# A minibinder against a Microbacterium proteolyticum nuclear transport factor 2 family protein

The starting design, a 63-residue helical minibinder, lays helix 3 across target Trp91 and the target helix bearing Ala99. Its C-terminal tail meets the target's Gly85–Ser87 stretch, while helices 1 and 2 reach target Asp103 and Arg135. The target is a nuclear transport factor 2 family protein from Microbacterium proteolyticum.

Target sequence: MGSRGALSGRLPVADGEPVASVAYSVLRRDWANGTTTPVPSSSPDDRARVIAAAWAAEEQLLTPGVRGDSAALRRLLAEDFVEIGQSGRRWTRDDIIAALVSDPGRGGGELSEREARRLAPALVLLHYLLRLDGRNSRRTSIWRSEPEPRCVFHQGTPVP

Starting binder: NFEESFEEAKKEIRKVLEAGQKSGNEEEAKEKGLKIVEEYYKNGLITEEQAKRLILAVEYYFQ

Co-folded model of the target and the binder:
Amino acid sequence: MGSRGALSGRLPVADGEPVASVAYSVLRRDWANGTTTPVPSSSPDDRARVIAAAWAAEEQLLTPGVRGDSAALRRLLAEDFVEIGQSGRRWTRDDIIAALVSDPGRGGGELSEREARRLAPALVLLHYLLRLDGRNSRRTSIWRSEPEPRCVFHQGTPVP
Amino acid sequence: NFEESFEEAKKEIRKVLEAGQKSGNEEEAKEKGLKIVEEYYKNGLITEEQAKRLILAVEYYFQ
Repeated sequence: MGSRGALSGRLPVADGEPVASVAYSVLRRDWANGTTTPVPSSSPDDRARVIAAAWAAEEQLLTPGVRGDSAALRRLLAEDFVEIGQSGRRWTRDDIIAALVSDPGRGGGELSEREARRLAPALVLLHYLLRLDGRNSRRTSIWRSEPEPRCVFHQGTPVP
Repeated sequence: NFEESFEEAKKEIRKVLEAGQKSGNEEEAKEKGLKIVEEYYKNGLITEEQAKRLILAVEYYFQ
């Protein structure tokens, strides 16, 4: 099922993902770049602030005004942002901006079942249930928090 | 002019997409939306750039 890894001993993730392959890729990328970005302090107040900023930014992406504003979208979406849509289609930032500016239509919705997890000092994972026009979808977003919140990934999964 | 036709096309497309959302026939709604874009473009009512943007809007609507 998963691939075997060469990364020193047991892997931190235990759920069948090919963890060694993923971990190797991350370490190799940092090594090849020759530098790493300094991580911010992880005090309890800093954690709460970072998570709150991610939620606020997520909610901004759902508002009709922001969804029709290409400059706002470029500030909130990372240049390498990717979305996996509910159909399984992969969308780039530029495709999404072009689509939304032409018809921002389905903004809004009600967020519930919110969960947030700080994956690293400057990286936040969000999960939530979105109810929009009588339909439910589960949403996952990954936000890079420094120097300002930028979404690097979003995926929607339909709930039947 | 092109901008007026572009706005008209958006209104027609929104109607079919909203109807498909309510009925649950999303693939049919997407197909109808794309046909509207094609008709406006074939008839010279919108530019190629406008047509591309409307196609993306139709295809992203249910994502």

All structures and effects here are computed, not measured, and real binding may differ. Each variant is compared with the parent sequence, the best design up to that point. In the text, residues numbered up to 63 are the binder's and higher numbers are the target's.

## p.Arg14Lys, p.Leu56Gln and p.Glu59Tyr

With p.Arg14Lys, p.Leu56Gln and p.Glu59Tyr together, computed binding drops sharply. In the parent, Arg14 pairs with target Asp103, Leu56 rests on Ala99, and Glu59 forms a salt bridge with Arg89. The variant cannot be placed reliably, and the loss cannot be assigned to one mutation.

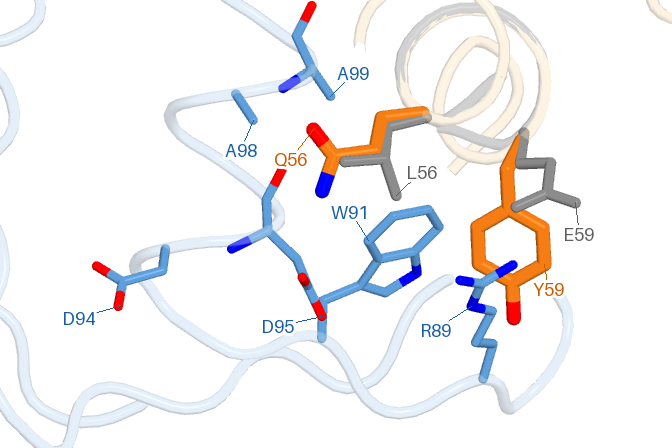
Mutations p.Leu56Gln and p.Glu59Tyr are overlaid on the parent pose near target Arg89, Trp91 and Ala99, with old side chains gray, new ones orange and target residues blue. Each close-up shows one of several predicted models, with close polar atoms joined by dashes; a bond that most other predictions lack is treated as absent in the text.

## p.Glu59Leu

The p.Glu59Leu variant is predicted to bind far more weakly and has no dependable pose. Glu59, on helix 3, lies against target Trp91 while pairing with Arg89. Leucine is hydrophobic but uncharged, so the missing salt bridge is the likely cause.

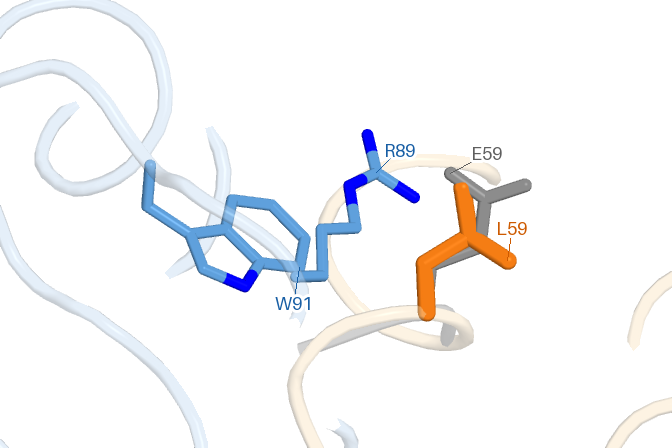
Mutation p.Glu59Leu is overlaid on the parent pose beside target Arg89 and Trp91.

## p.Arg53Tyr

Predicted affinity is much lower with p.Arg53Tyr, and the binder's placement becomes uncertain. Arg53, on helix 3, only grazes target Ala98 and Ser102, so its contacts do not explain a loss this large.

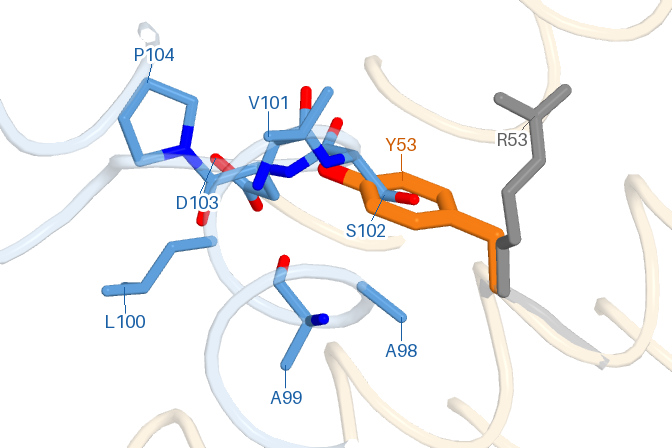
Mutation p.Arg53Tyr is overlaid on the parent pose near target Ala98 and Ser102.

## p.Tyr60His

The p.Tyr60His variant is predicted to bind more tightly and becomes the parent sequence. On helix 3, histidine keeps tyrosine's hydrogen bond to target Glu83 and its packing on Trp91, Ile96 and Ala99, but no longer packs against Glu83 or Leu100. The smaller ring may fit more comfortably. Elsewhere, the Phe62 backbone gains a hydrogen bond to Gln86, and the Arg14–Asp103 salt bridge opens.

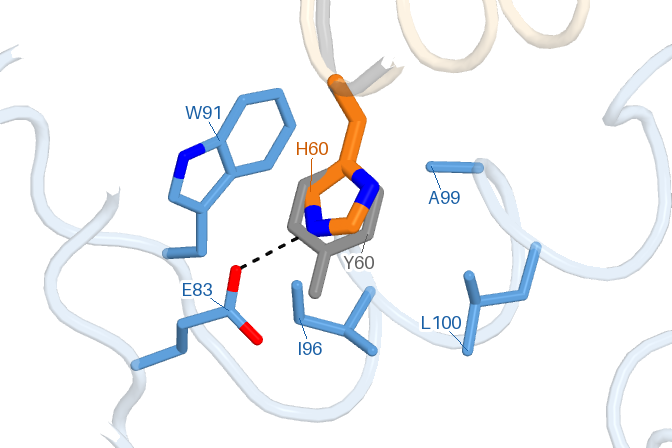
Mutation p.Tyr60His is shown among target Glu83, Trp91, Ile96, Ala99 and Leu100, with the old binder overlaid on the new pose.

## p.Phe62Tyr

Computed binding is essentially unchanged by p.Phe62Tyr, so Phe62 stays. Either tail residue bonds to target Gln86 through its backbone, which probably leaves the added hydroxyl little to do. Gln21 loses its packing on Asp133 at no evident cost.

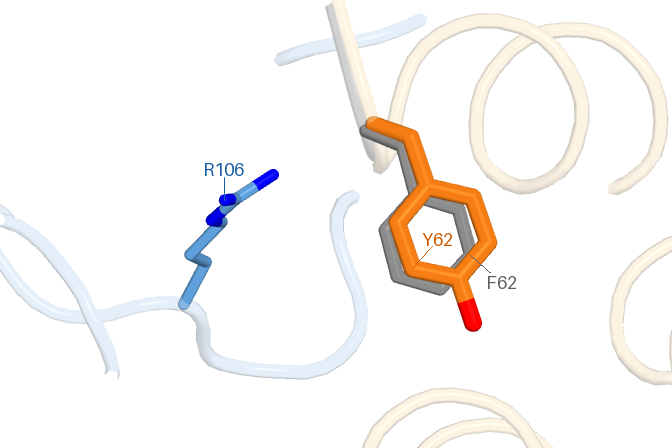
Mutation p.Phe62Tyr is shown near target Arg106.

## p.Lys10Arg

With p.Lys10Arg, computed binding goes up, and the mutation joins His60 in the parent. Lys10, on helix 1, only brushes the target's Val101–Pro104 stretch, whereas arginine packs on Ser102 and Pro104. Its broad guanidinium group may steady this edge, where the Arg14–Asp103 salt bridge returns. The Phe62–Gln86 bond is lost.

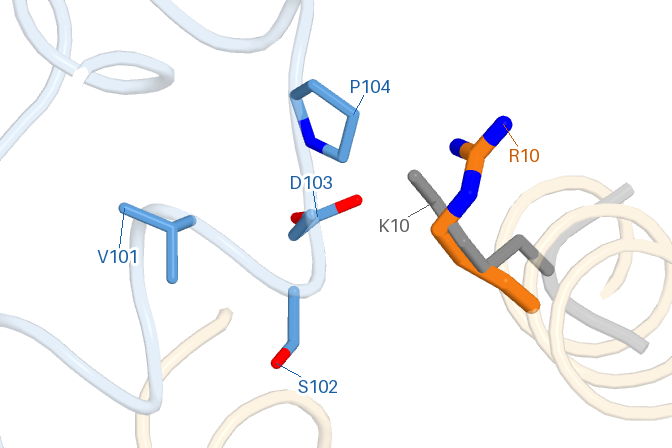
Mutation p.Lys10Arg is shown beside target Val101 to Pro104.

## p.Glu59Arg

Predicted affinity falls steeply with p.Glu59Arg. Arginine still packs on target Trp91, but puts a positive charge beside Arg89, probably turning attraction into repulsion. Gln63 also loses its hydrogen bond to Trp91.

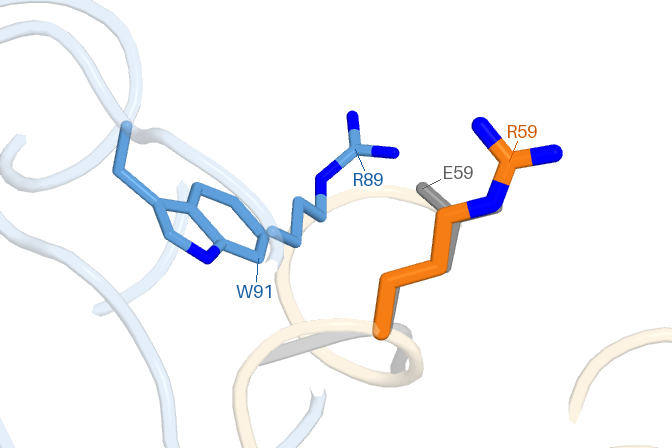
Mutation p.Glu59Arg is shown with target Arg89 and Trp91.

## p.Phe6Tyr

The p.Phe6Tyr variant is predicted to bind more weakly. On helix 1, tyrosine turns a glancing contact with target Ser102 into a hydrogen bond, but Arg10 no longer packs on Pro104 and Arg14 loses its bond to that residue's backbone. The new bond may cost more than it brings.

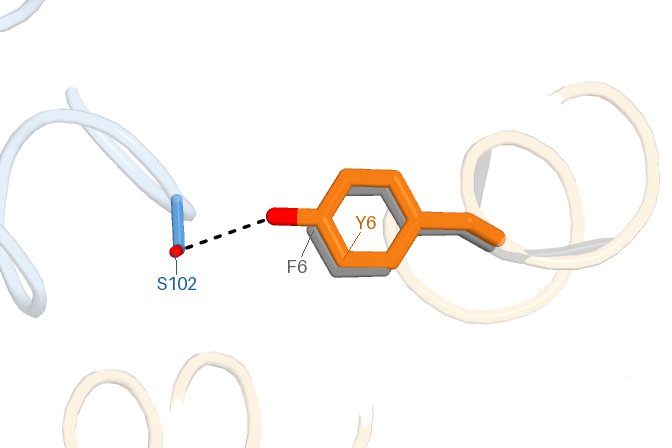
Mutation p.Phe6Tyr is shown next to target Ser102.

## p.Ala19Glu, p.His60Tyr and p.Gln63Asp

Combining p.Ala19Glu, p.His60Tyr and p.Gln63Asp lowers predicted affinity. Position 19 has no lasting target contact either way, and Tyr60 reaches Leu100 again. Asp63 still bonds to Gln86, Ser87 and Trp91, but loses glutamine's packing on Trp91 and backbone bond to Arg139. The binder's Pro104 contacts and Leu56–Asp95 packing also go. The earlier comparison at position 60 makes tyrosine a suspect, though this variant cannot separate the effects.

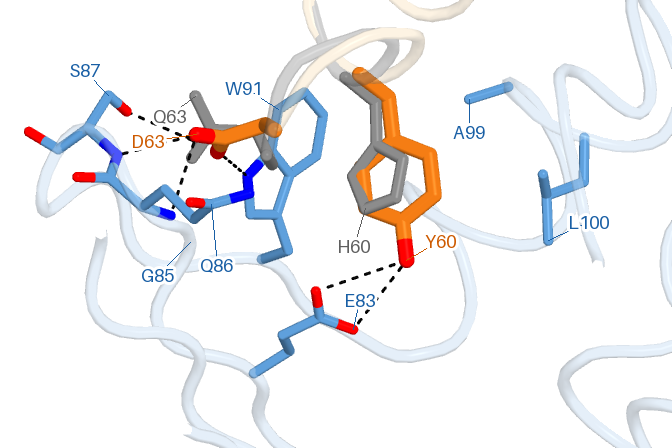
Mutations p.His60Tyr and p.Gln63Asp are shown with target Glu83, Gln86, Ser87, Trp91 and Leu100.

## p.Gln63Ser

Computed binding goes down with p.Gln63Ser. This last residue keeps its backbone bonds to target Gln86 and Arg139, but serine appears too short to bond to Ser87 and Trp91 or pack on Gly85 and Trp91. A regained Phe62–Gln86 bond does not compensate.

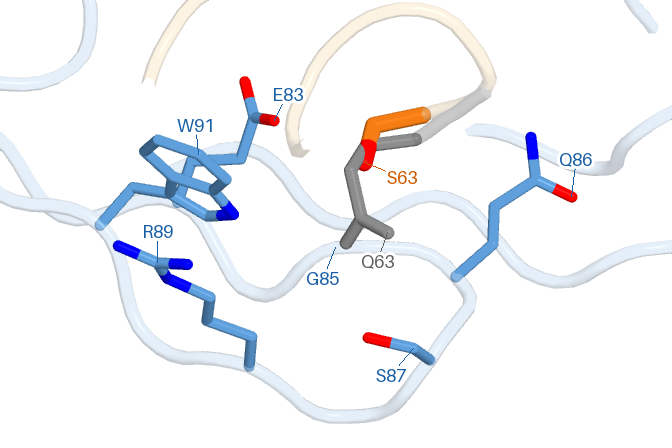
Mutation p.Gln63Ser is shown near target Gly85, Gln86, Ser87 and Trp91.

## p.Leu56Tyr

The p.Leu56Tyr variant is predicted to bind more weakly. Leucine, on helix 3, packs on target Trp91, Asp95 and Ala99. Tyrosine leaves Asp95 and reaches Ile96 and Leu100, and the binder sits differently, suggesting that the original pose cannot accommodate the ring.

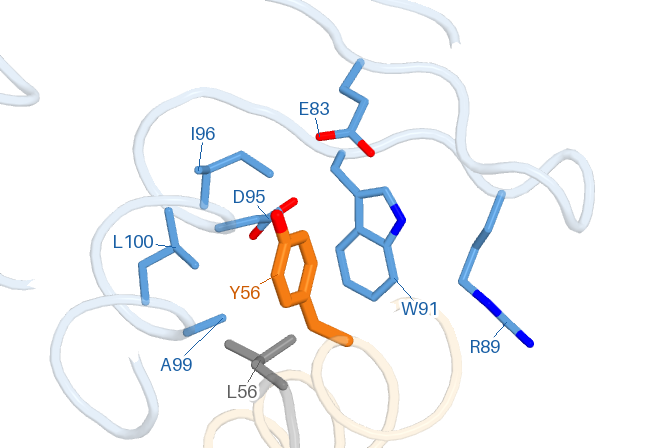
Mutation p.Leu56Tyr is shown among target Trp91, Asp95, Ile96, Ala99 and Leu100.

## p.Glu59Lys

Predicted affinity is far lower with p.Glu59Lys. Like arginine, lysine keeps the packing on target Trp91 but replaces the salt bridge with a likely repulsion from Arg89. The binder's Pro104 contacts and Leu56–Asp95 packing disappear too.

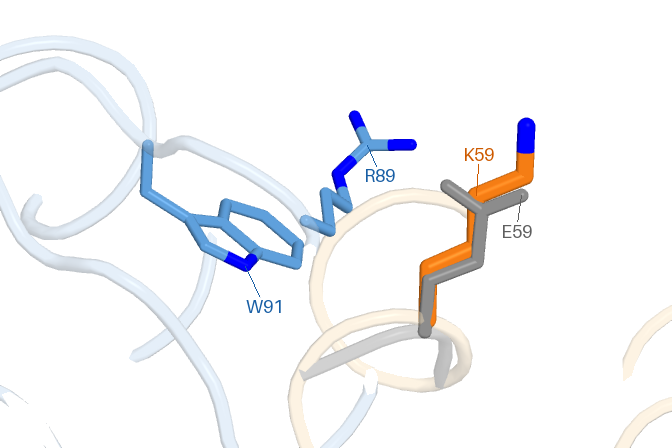
Mutation p.Glu59Lys is shown beside target Arg89 and Trp91.

## p.Gln21Glu, p.Arg53Met and p.Tyr61Trp

Together, p.Gln21Glu, p.Arg53Met and p.Tyr61Trp reduce computed binding. Glu21, on helix 1, trades packing on target Asp133 for salt bridges with Arg106 and Arg135. Met53 remains peripheral, and Trp61 keeps tyrosine's contacts with Asp103 and Arg106. The Arg14–Asp103 salt bridge is lost, but which mutation is responsible is unclear.

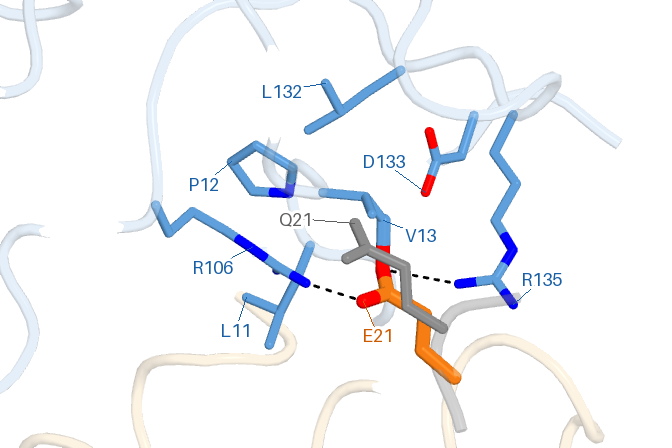
Mutation p.Gln21Glu is shown near target Arg106, Asp133 and Arg135.

## p.Ala57Ile

Computed binding falls sharply with p.Ala57Ile. Alanine, on helix 3, sits against target Ala99 and Ser102, whereas isoleucine leaves Ala99 and touches Ser102 and Asp103. The branched side chain probably keeps the binder and target helices from approaching as closely.

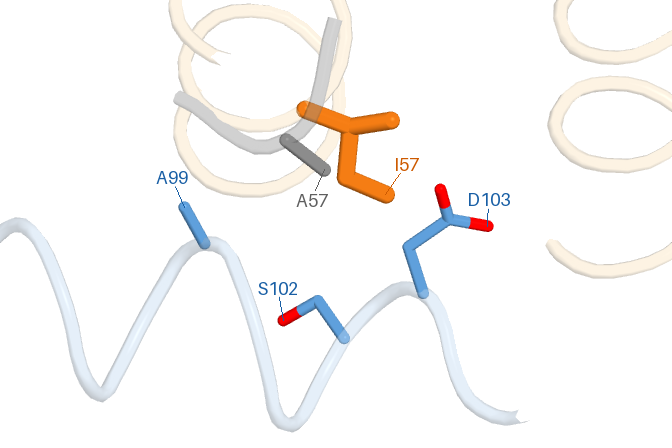
Mutation p.Ala57Ile is shown against target Ala99, Ser102 and Asp103.

## p.Glu59Met

The p.Glu59Met variant is predicted to bind much more weakly, with no reliable placement. Methionine has roughly glutamate's reach but no charge to pair with target Arg89, so a similar length appears insufficient.

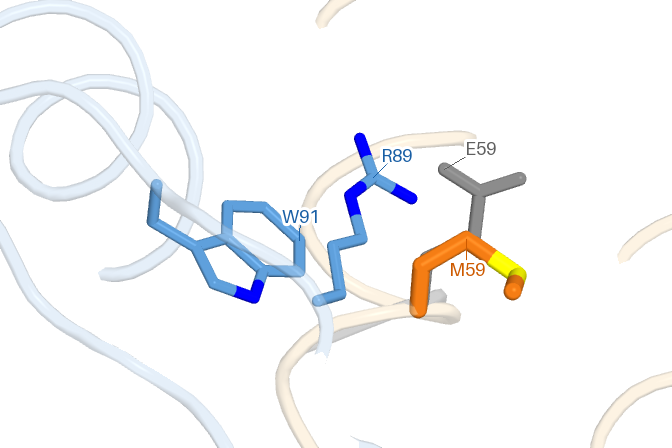
Mutation p.Glu59Met is overlaid on the parent pose by target Arg89 and Trp91.

## p.His60Trp

Predicted affinity drops heavily with p.His60Trp. Tryptophan extends the packing to target Glu83 and Leu100 but loses the hydrogen bond to Glu83 that both histidine and tyrosine make. Its bulk may also displace neighbors, since Ala57 leaves Ser102 and the Pro104 contacts vanish.

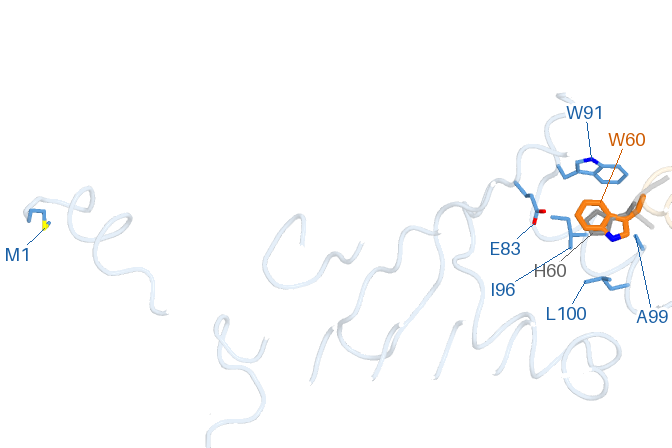
Mutation p.His60Trp is shown among target Glu83, Trp91, Ile96, Ala99 and Leu100.

## p.Glu59Tyr

On its own, p.Glu59Tyr makes computed binding much weaker and leaves the pose uncertain. An aromatic ring apparently cannot replace the salt bridge to target Arg89 either. This mutation could therefore account for the loss in the first variant.

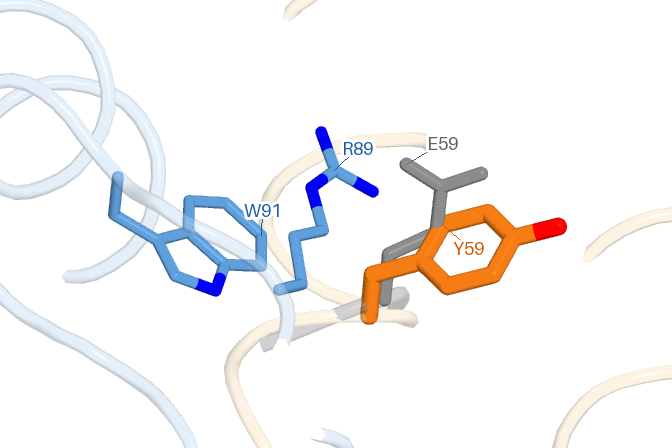
Mutation p.Glu59Tyr is overlaid on the parent pose near target Arg89 and Trp91.

## p.Arg53Thr

With p.Arg53Thr, predicted affinity is lower. Threonine skims target Ala98 and Ser102 just as arginine does, while the Gln63 backbone loses its bond to Arg139. The local contacts offer no clear explanation.

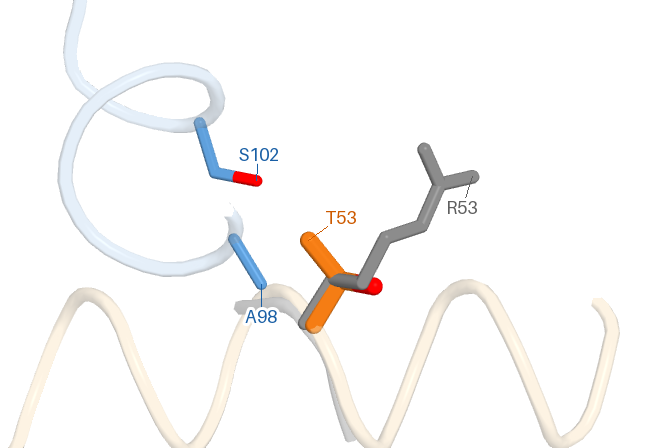
Mutation p.Arg53Thr is shown near target Ala98 and Ser102.

## p.Ile13Ala, p.Gly44Lys and p.Gln63Asp

The variant carrying p.Ile13Ala, p.Gly44Lys and p.Gln63Asp is predicted to bind more tightly, and all three are kept. Position 13 on helix 1 and position 44 in a loop have no persistent target contact before or after. Asp63 gives up Trp91 packing and the Arg139 bond, but retains bonds to Gln86, Ser87 and Trp91 and adds one to the Ser87 backbone. Gln21 now packs on Arg135, and the Phe62–Gln86 bond returns. Asp63 also appears in an earlier variant with lower predicted affinity, so the credit belongs to the combination.

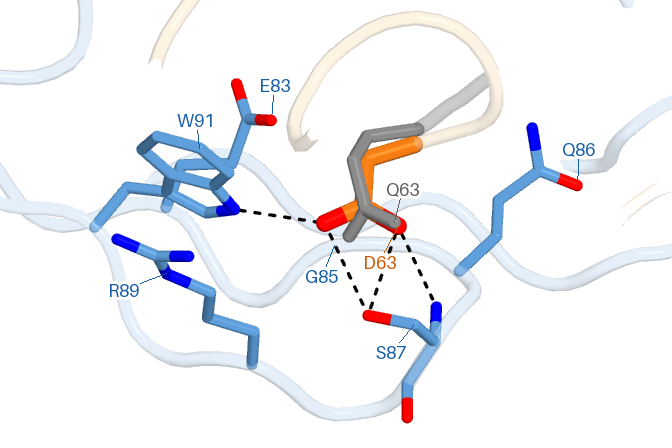
Mutation p.Gln63Asp is shown with target Gly85, Gln86, Ser87 and Trp91.

## The final design

The best design carries p.Lys10Arg, p.Ile13Ala, p.Gly44Lys, p.Tyr60His and p.Gln63Asp. It is predicted to bind far more tightly than the starting design, and its interface is modelled with confidence.

Final binder: NFEESFEEARKEARKVLEAGQKSGNEEEAKEKGLKIVEEYYKNKLITEEQAKRLILAVEHYFD

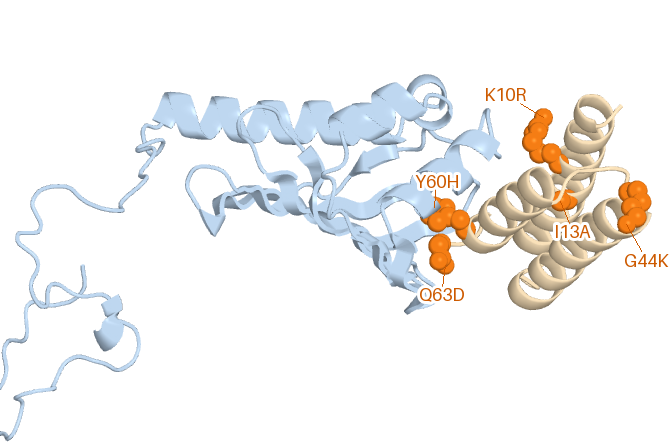
The final complex shows the target in pale blue and the binder in pale orange, with side chains that differ from the start as orange spheres.

## What this target wants from a binder

The predictions favor a closely fitted helix 3 with glutamate at position 59, facing target Arg89. Every neutral or positive replacement tried there sharply lowers computed binding. Around it, they favor a compact ring that hydrogen-bonds to Glu83 at position 60 (histidine), a small side chain against Ala99 at 57 (alanine), and a moderate aliphatic one at 56 (leucine).

At the edges, the favored arrangement has Arg10 and Arg14 engaging the target's Asp103–Pro104 loop, Tyr61 on Arg106, and Gln21 and Glu26 at Arg135. Position 63 appears to need a polar side chain that reaches Ser87 and Trp91, as glutamine and aspartate do.

The predictions argue against extra bulk at 56, 57 and 60, and against replacing Arg53 despite its faint contacts. An added hydrogen bond or salt bridge is no guarantee of higher predicted affinity when existing contacts are lost alongside it.